Student: The target is the cell division protein FtsZ from Alphaproteobacteria: MPINLTLPQTTQELRPKITVVGVGGAGCNAVNNMINANLEGVDFLVVNTDGQSLSHSLAPRKIQLGSQVTQGLGAGSKPEMGKLAAEESMDEVLSELNDCNMVFITAGMGGGTGTGAAPIIAQAAKRGILTVGVVTKPFSFEGQRRMTQAEDGISALQAYVDTLIVIPNQNLFRLANERTTFADAFSMADAVLHQGVCGVTDLMIKPGIII

The starting minibinder is: SKEEAEFIDEVLQFYIKLVELLMKWVRRRYAEVRSRSDSERDREALKRMEKALLERADRKKREYERMLRENRERNQ

Here is the predicted structure of the unmutated complex.
């Protein structure tokens, strides 16, 4: 029924250009999961302070944040280091977002890179890019210090995104049953991210399909 | 559980907000396209996208309201 082939050139010009940005280890893993789930119609970018972790990403575009300030060894669970790393690499990140209309920023909050860098990237993207955050809180077993850092980072991120969803990691309760057809390893954050992005891409690639 | 129900509602609100953002984007694109002399096909495509967004928002709302009702019944 819905066929993009009836609108060749003009359909491409109307399509919002969407980038999914994975920030830090958890964000990079989420991007890998989206790629493995064959999410289409978007560009993928991963950013991390840990160069070794970054090399394992499936994303075609990768940026090592703050190579000078962290010396490639990650943020050491310190959000201030993640923030400084993002500020160091800001121009490079923005150049990868140059043509996009909408960005999904996904990160695990509580560590250094995701907590510190995600708000900085969101702040930079606010220059006319619709900015959506899909982030997780740490598990309760990871400790109260990590949870406090996560909440502080979420507050900072909230100021710069157009909308944000925060996914609790303390248990594995399920969203809608319709989402259970994707891999069992999909987290709730991955499911929400996938469905949010598919909601946009289905409308642009296949006008008239309602999921 | 109460925690599950609260999260389901948060997901619904997130999707509704996402639809609102996309609606604003489509309306801006319509205004940009409207100024071009060869743009009728693009305007119709944007109108279809707007209609589809509204229908999707309604469908998602009904889906999540059903899930909240089912959760509430399990927690009685």
């Amino acid at each position: 029924m819905p066929i993009n082939l009836t609108l060749p050139q003009t359909t491409q010009e109307l399509r919002p250009k969407i980038t999914v940005v994975g920030v830090g280890g958890a964000g990079c893993n989420a991007v890998n999961n989206m790629i493995n789930a064959n999410l289409e119609g978007v560009d993928f970018l991963v950013v991390n302070t840990d160069g070794q972790s970054l090399s394992h990403s499936l994303a075609p575009r990768k940026i090592q944040l703050g190579s000078q300030v962290t010396q490639g060894l990650g943020a050491g669970s310190k959000p201030e280091m993640g923030k400084l790393a993002a500020e160091e690499s800001m121009d490079e990140v923005l150049s990868e977002l140059n043509d996009c209309n909408m960005v999904f920023i996904t990160a695990g909050m509580g560590g250094g890179t995701g907590t510190g860098a995600a708000p900085i990237i969101a702040q930079a993207a606010k220059r006319g890019i619709l900015t959506v955050g899909v982030v997780t809180k740490p598990f309760s077993f990871e400790g109260q210090r990590r949870m406090t850092q996560a909440e502080d980072g979420i507050s900072a991120l909230q100021a710069y995104v157009d909308t944000l969803i925060v996914i609790p990691n303390q248990n594995l309760f399920r969203l809608a049953n319709e989402r259970t057809t994707f891999a069992d390893a999909f987290s709730m954050a991955d499911a929400v991210l996938h469905q949010g992005v598919c909601g946009v891409t289905d409308l642009m690639i296949k006008p008239g399909i309602i999921i | 559980s109460k925690e599950e129900a609260e999260f389901i509602d948060e997901v619904l609100q997130f999707y509704i907000k996402l639809v609102e953002l996309l609606m604003k984007w489509v309306r801006r694109r319509y205004a940009e396209v409207r100024s071009r002399s060869d743009s009728e096909r693009d305007r119709e495509a944007l109108k279809r996208m707007e209609k589809a967004l509204l229908e999707r928002a309604d469908r998602k709302k009904r889906e999540y309201e059903r899930m909240l009702r089912e959760n509430r019944e399990r927690n009685q």

Tutor: None of these binders has been made or tested, so every structure and binding effect is a prediction.

Student: What happens with aspartate in place of Glu3 and leucine in place of Phe7, on the binder's first helix?

Tutor: The mutant performs about the same in silico, so the parent stays. Position 3 has no lasting contact either way. Phe7 rests on the target's Ile167, Pro168 and Leu175, while leucine finds Leu172 and Met188, apparently trading one hydrophobic patch for another.

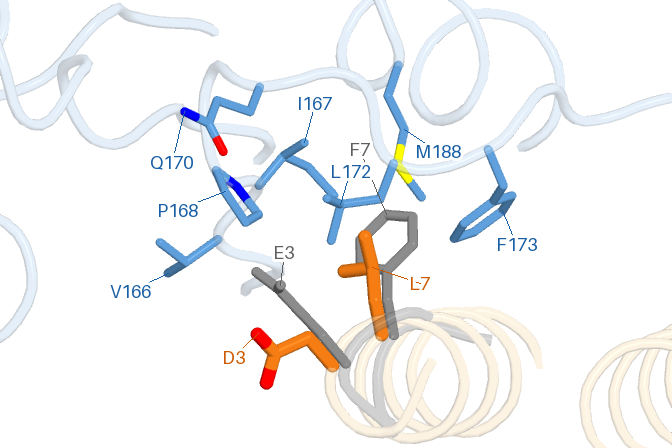
Leucine at 7 and aspartate at 3 near the target's Ile167, Pro168, Leu172 and Met188, with old side chains gray, new ones orange and target residues blue. In every panel, a dashed line is a polar contact in that particular model; the text goes by what most predictions agree on, which may be fewer bonds.

Student: How about phenylalanine in place of Tyr15, valine in place of Arg41, aspartate in place of Leu46 and leucine in place of Arg56?

Tutor: It underperforms badly in silico, with no reliable placement on the target. In the parent, Tyr15 lies against the target's Gln195 and Gly196. On the second helix, Arg41 has no regular partner, Leu46 touches target Leu14, and Arg56 hydrogen-bonds to the target's Ile211 backbone. Losing that bond or charging a hydrophobic contact could hurt, but the causes can't be separated.

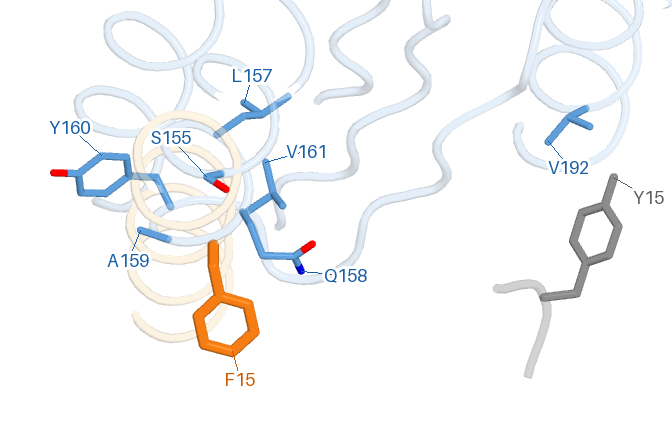
Phenylalanine at 15, overlaid on the parent's pose, with the target's Tyr160, Val161 and Val192.

Student: And lysine in place of Leu18 with glutamine in place of Arg56?

Tutor: The modelled interaction gets much weaker, and the binder sits differently. Leu18 covers the target's Phe104 and Gly196; lysine instead bonds to the Gly199 backbone and lies along Val200 and Leu203. Gln56 exchanges the Ile211 bond for contact with target Leu5. A charge probably suits Leu18's oily site poorly.

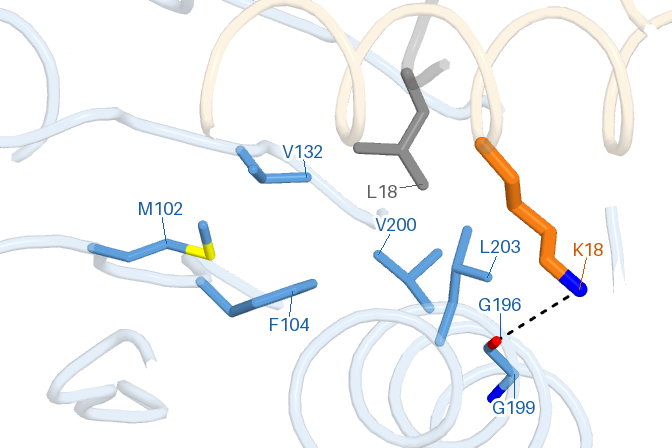
Lysine at 18 with the target's Phe104, Gly196, Gly199, Val200 and Leu203.

Student: What about tyrosine in place of Glu10, phenylalanine in place of Leu18, lysine in place of Leu21 and glutamine in place of Trp25?

Tutor: This mutant heavily underperforms in silico and finds no dependable pose. Glu10 only grazes the target, but the others are interface residues: Leu21 meets the target's Asp162 and Thr163, and Trp25 spans its Leu14, Arg15, Pro16, Asn101 and Leu130. Glutamine is unlikely to replace that broad ring, though crowding at 18 or charge at 21 may contribute.

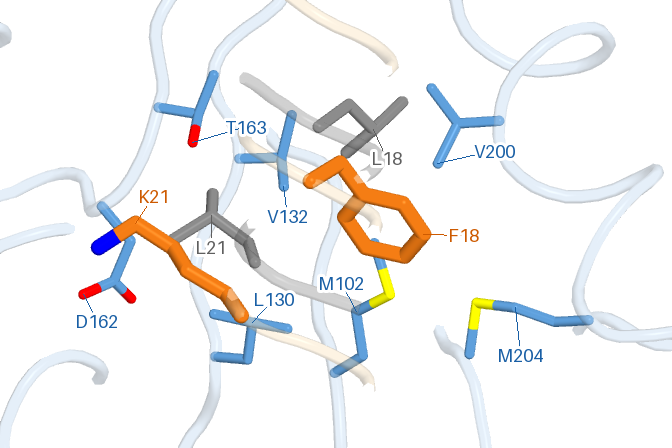
Phenylalanine at 18 and lysine at 21 near the target's Leu130, Val132, Asp162 and Thr163.

Student: Suppose we have phenylalanine in place of Tyr15, leucine in place of Arg41, alanine in place of Leu53 and glutamate in place of Met67?

Tutor: The modelled interaction is far weaker, without a trustworthy pose. In the parent, Leu53 touches the target's Leu203, Met67 just brushes its Leu175, and Arg41 holds nothing steadily. These contacts don't identify a culprit.

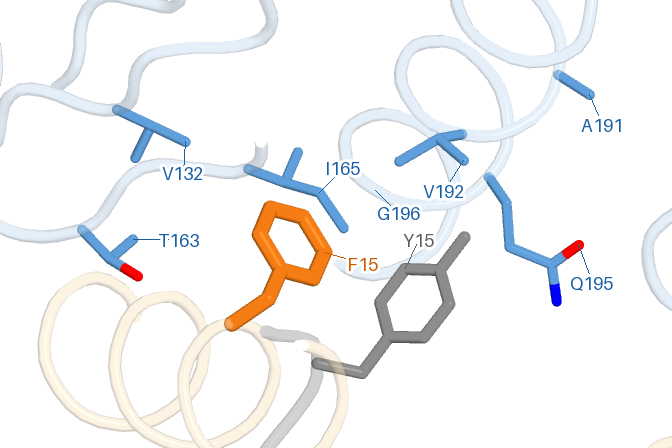
Phenylalanine at 15, superimposed on the parent's pose, near the target's Val192, Gln195 and Gly196.

Student: What does leucine in place of Phe14 do, together with phenylalanine in place of Tyr15?

Tutor: It outperforms the parent by a wide margin in silico and becomes the new parent. Phe14 reaches the target's Val132, Thr163, Leu164, Ile165 and Val192, whereas leucine keeps only Ile165. Phe15 still lies on Gln195 and Gly196. The pose shifts, bringing binder Phe7 and Val11 onto Val192 and binder Glu3 onto Arg174. That reseating may explain the gain, but neither mutation can be credited alone.

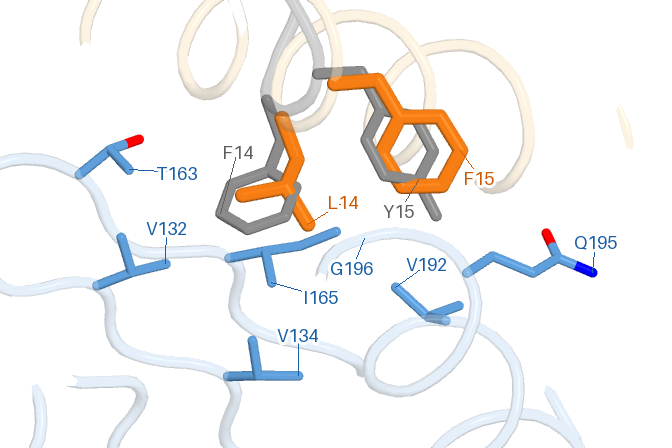
Leucine at 14 and phenylalanine at 15 with the target's Ile165, Val192, Gln195 and Gly196.

Student: How does it fare with valine in place of Leu21 and alanine in place of Leu46?

Tutor: The modelled interaction weakens sharply. Val21 keeps the target's Leu130 but loses Asp162, and Ala46 lets go of target Leu14. Both side chains are smaller, so they plausibly fall short of surfaces that leucine reaches.

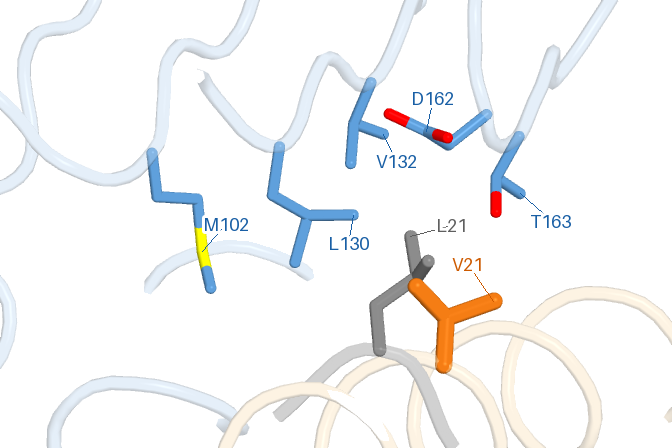
Valine at 21 with the target's Leu130, Asp162 and Thr163.

Student: And glutamine in place of Leu21 with proline in place of Arg56?

Tutor: That underperforms severely in silico, and its position is uncertain. Glutamine puts a polar group where leucine meets the target's Leu130. Proline cannot make Arg56's hydrogen bond, now to the target's Leu203 backbone, and tends to disrupt helices. Either could be responsible.

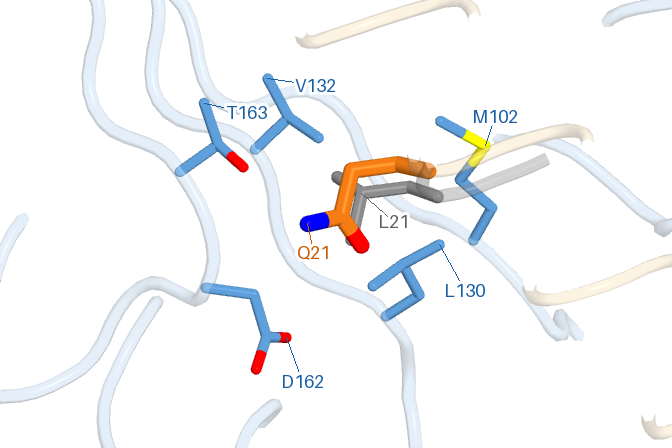
Glutamine at 21 near the target's Met102, Leu130 and Asp162.

Student: What about glutamine in place of Glu3 and tyrosine in place of Arg56?

Tutor: The modelled interaction gets much weaker, and no convincing pose emerges. Glutamine removes a negative charge beside the target's Arg174, while tyrosine may be unable to copy arginine's flexible reach to the Leu203 backbone.

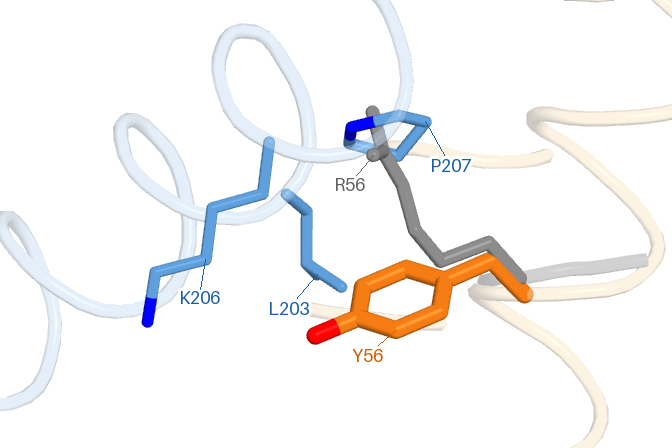
Tyrosine at 56 with the target's Leu203, Lys206 and Pro207.

Student: What comes of methionine in place of Glu3, aspartate in place of Glu6, phenylalanine in place of Leu22 and histidine in place of Ala57?

Tutor: In silico, it underperforms by a long way. Met3 still touches the target's Arg174, and positions 6 and 57 make at most glancing contact. Phe22 gains the target's Pro16 and keeps Val200, but gives up Leu203 and Met204. Binder Trp25 also loses target Leu14 and Arg15, so the new ring may unsettle its neighbour.

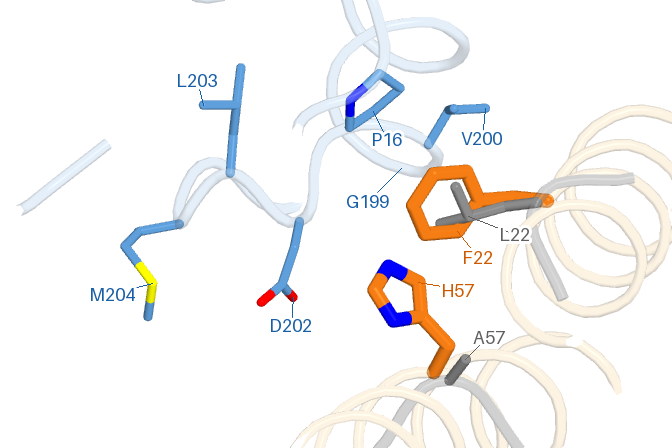
Phenylalanine at 22 and histidine at 57 near the target's Pro16, Val200, Leu203 and Met204.

Student: And phenylalanine in place of Leu14, tyrosine in place of Leu22, arginine in place of Lys47 and glutamate in place of Met67?

Tutor: The modelled interaction gets much stronger, and this becomes the parent. The restored Phe14 extends beyond the target's Ile165 to Val132, Val134, Thr163, Leu164 and Val192. Tyr22 keeps Val200, Leu203 and Met204, adds Pro16, and hydrogen-bonds to the Leu203 backbone, which phenylalanine's side chain cannot do. Binder Tyr30 also gains a bond to target Leu14's backbone. Positions 47 and 67 have no stable contacts, so the two new rings are the likeliest contributors, though neither is isolated.

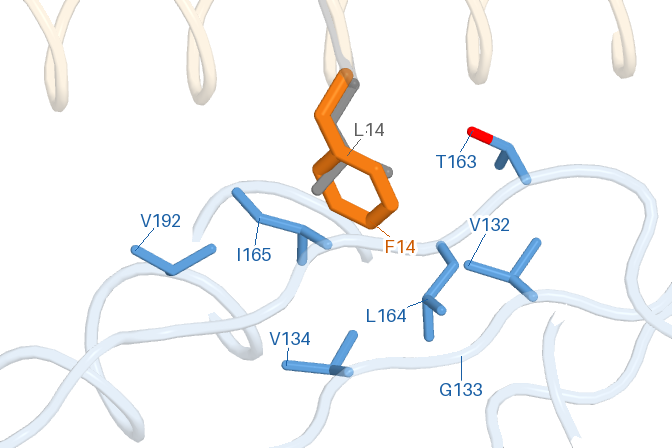
Phenylalanine at 14 among the target's Val132, Val134, Thr163, Leu164, Ile165 and Val192.

Student: What happens with arginine in place of Glu4 and histidine in place of Leu21?

Tutor: The modelled interaction is essentially unchanged, and the parent is kept. Arg4 swaps contact with the target's Leu175 for a salt bridge to Glu178. His21 retains the target's Leu130 and trades Asp162 contact for a hydrogen bond to Thr163, while binder Trp25 loses Leu130. Gains and losses may cancel.

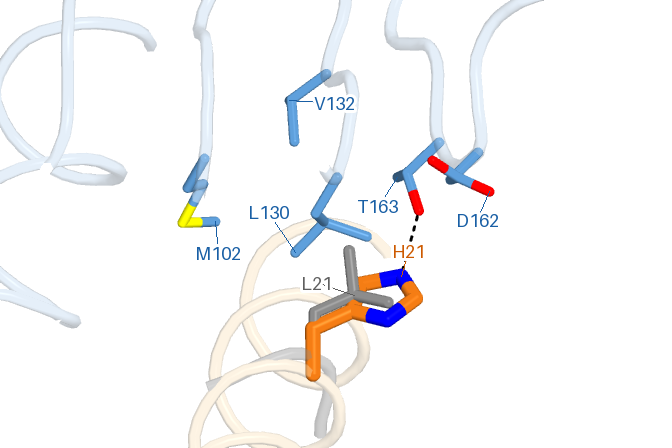
Histidine at 21 with the target's Leu130, Asp162 and Thr163.

Student: How about leucine in place of Glu4 and isoleucine in place of Val19?

Tutor: It roughly ties in silico, so neither is adopted. Position 4 still touches the target's Leu175, and position 19 its Leu203. The extra hydrophobic surface seems to find no new partner.

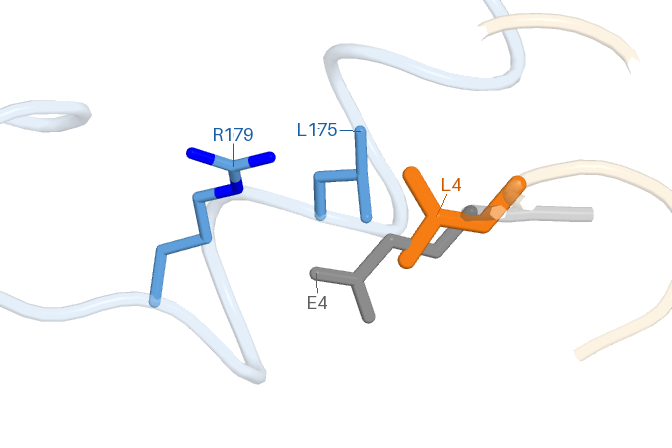
Leucine at 4 beside the target's Leu175 and Arg179.

Student: And leucine in place of Glu3, asparagine in place of Tyr22, tyrosine in place of Arg36 and glutamate in place of Arg48?

Tutor: The modelled interaction gets weaker. Glu3's salt bridge to the target's Arg174 goes, as does Arg36's to target Glu13. Asn22 touches only Leu203, without the backbone bond, and position 48 has little contact to lose. Lost charge pairs and lost aromatic coverage probably both count.

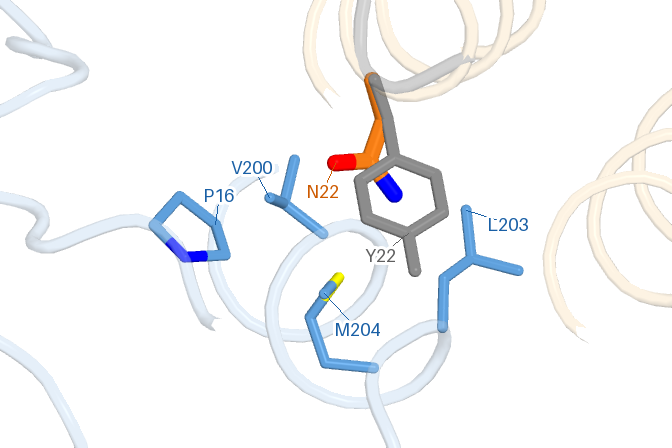
Asparagine at 22 with the target's Pro16, Val200, Leu203 and Met204.

Student: What about isoleucine in place of Leu18, alanine in place of Ser35, alanine in place of Leu53 and glutamine in place of Glu67?

Tutor: It performs on a par in silico, and the parent stays. Ile18 preserves contact with the target's Phe104, Val132 and Gly196, while positions 35 and 67 remain unengaged. Ala53 releases target Ile205, and binder Arg56 loses its bond to the Met204 backbone, so those contacts seem dispensable here.

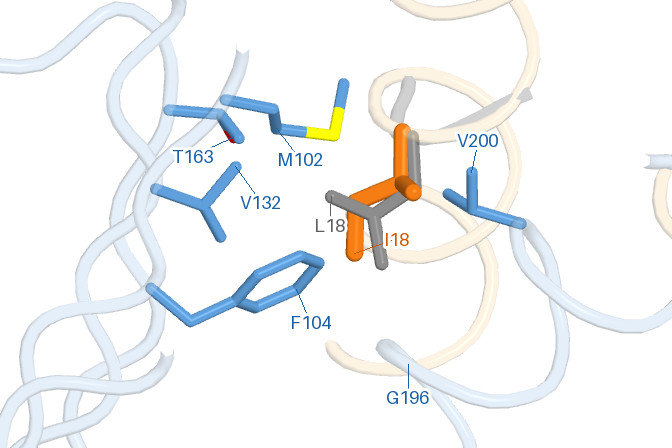
Isoleucine at 18 with the target's Phe104, Val132 and Gly196.

Student: Which design comes out best overall?

Tutor: The current parent, which far outperforms the start in silico and has a confidently predicted interface. It carries Phe15, Tyr22, Arg47 and Glu67, with Phe14 restored.

Its sequence is: SKEEAEFIDEVLQFFIKLVELYMKWVRRRYAEVRSRSDSERDREALRRMEKALLERADRKKREYERELRENRERNQ

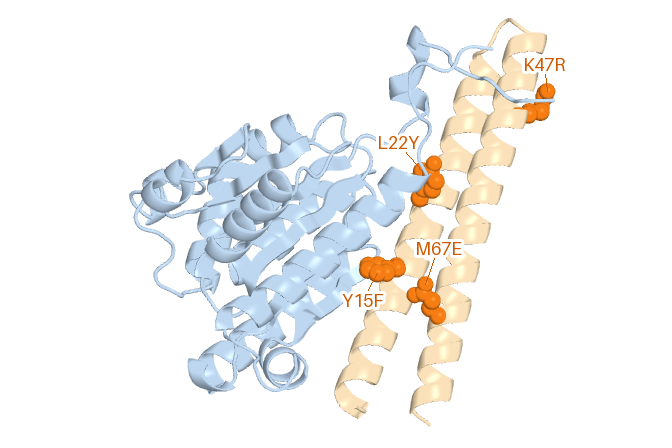
The final complex, with the target pale blue, the binder pale orange and side chains that differ from the start as orange spheres.

Student: What does this target want from a binder?

Tutor: The predictions favor a first helix with a broad hydrophobic face. That means binder Phe14 over the target strands around Val132 and Ile165, though leucine also serves in a shifted pose, with Phe15 against Gly196 and leucine or isoleucine at 18 on Phe104. Tyr22 combines packing with a bond to the target's Leu203 backbone, and Trp25 covers the target loop around Pro16. Position 7 accepts phenylalanine or leucine, and 21 leucine or histidine.

Around that face, they favor keeping binder Glu3 and Arg36 opposite the target's Arg174 and Glu13, Leu46 on target Leu14, and Arg56 near the Leu203 backbone. They disfavor charge at 18 or 46, small or polar replacements for Tyr22 and Trp25, and replacing Arg56, although each warning comes from mutants that change several positions together.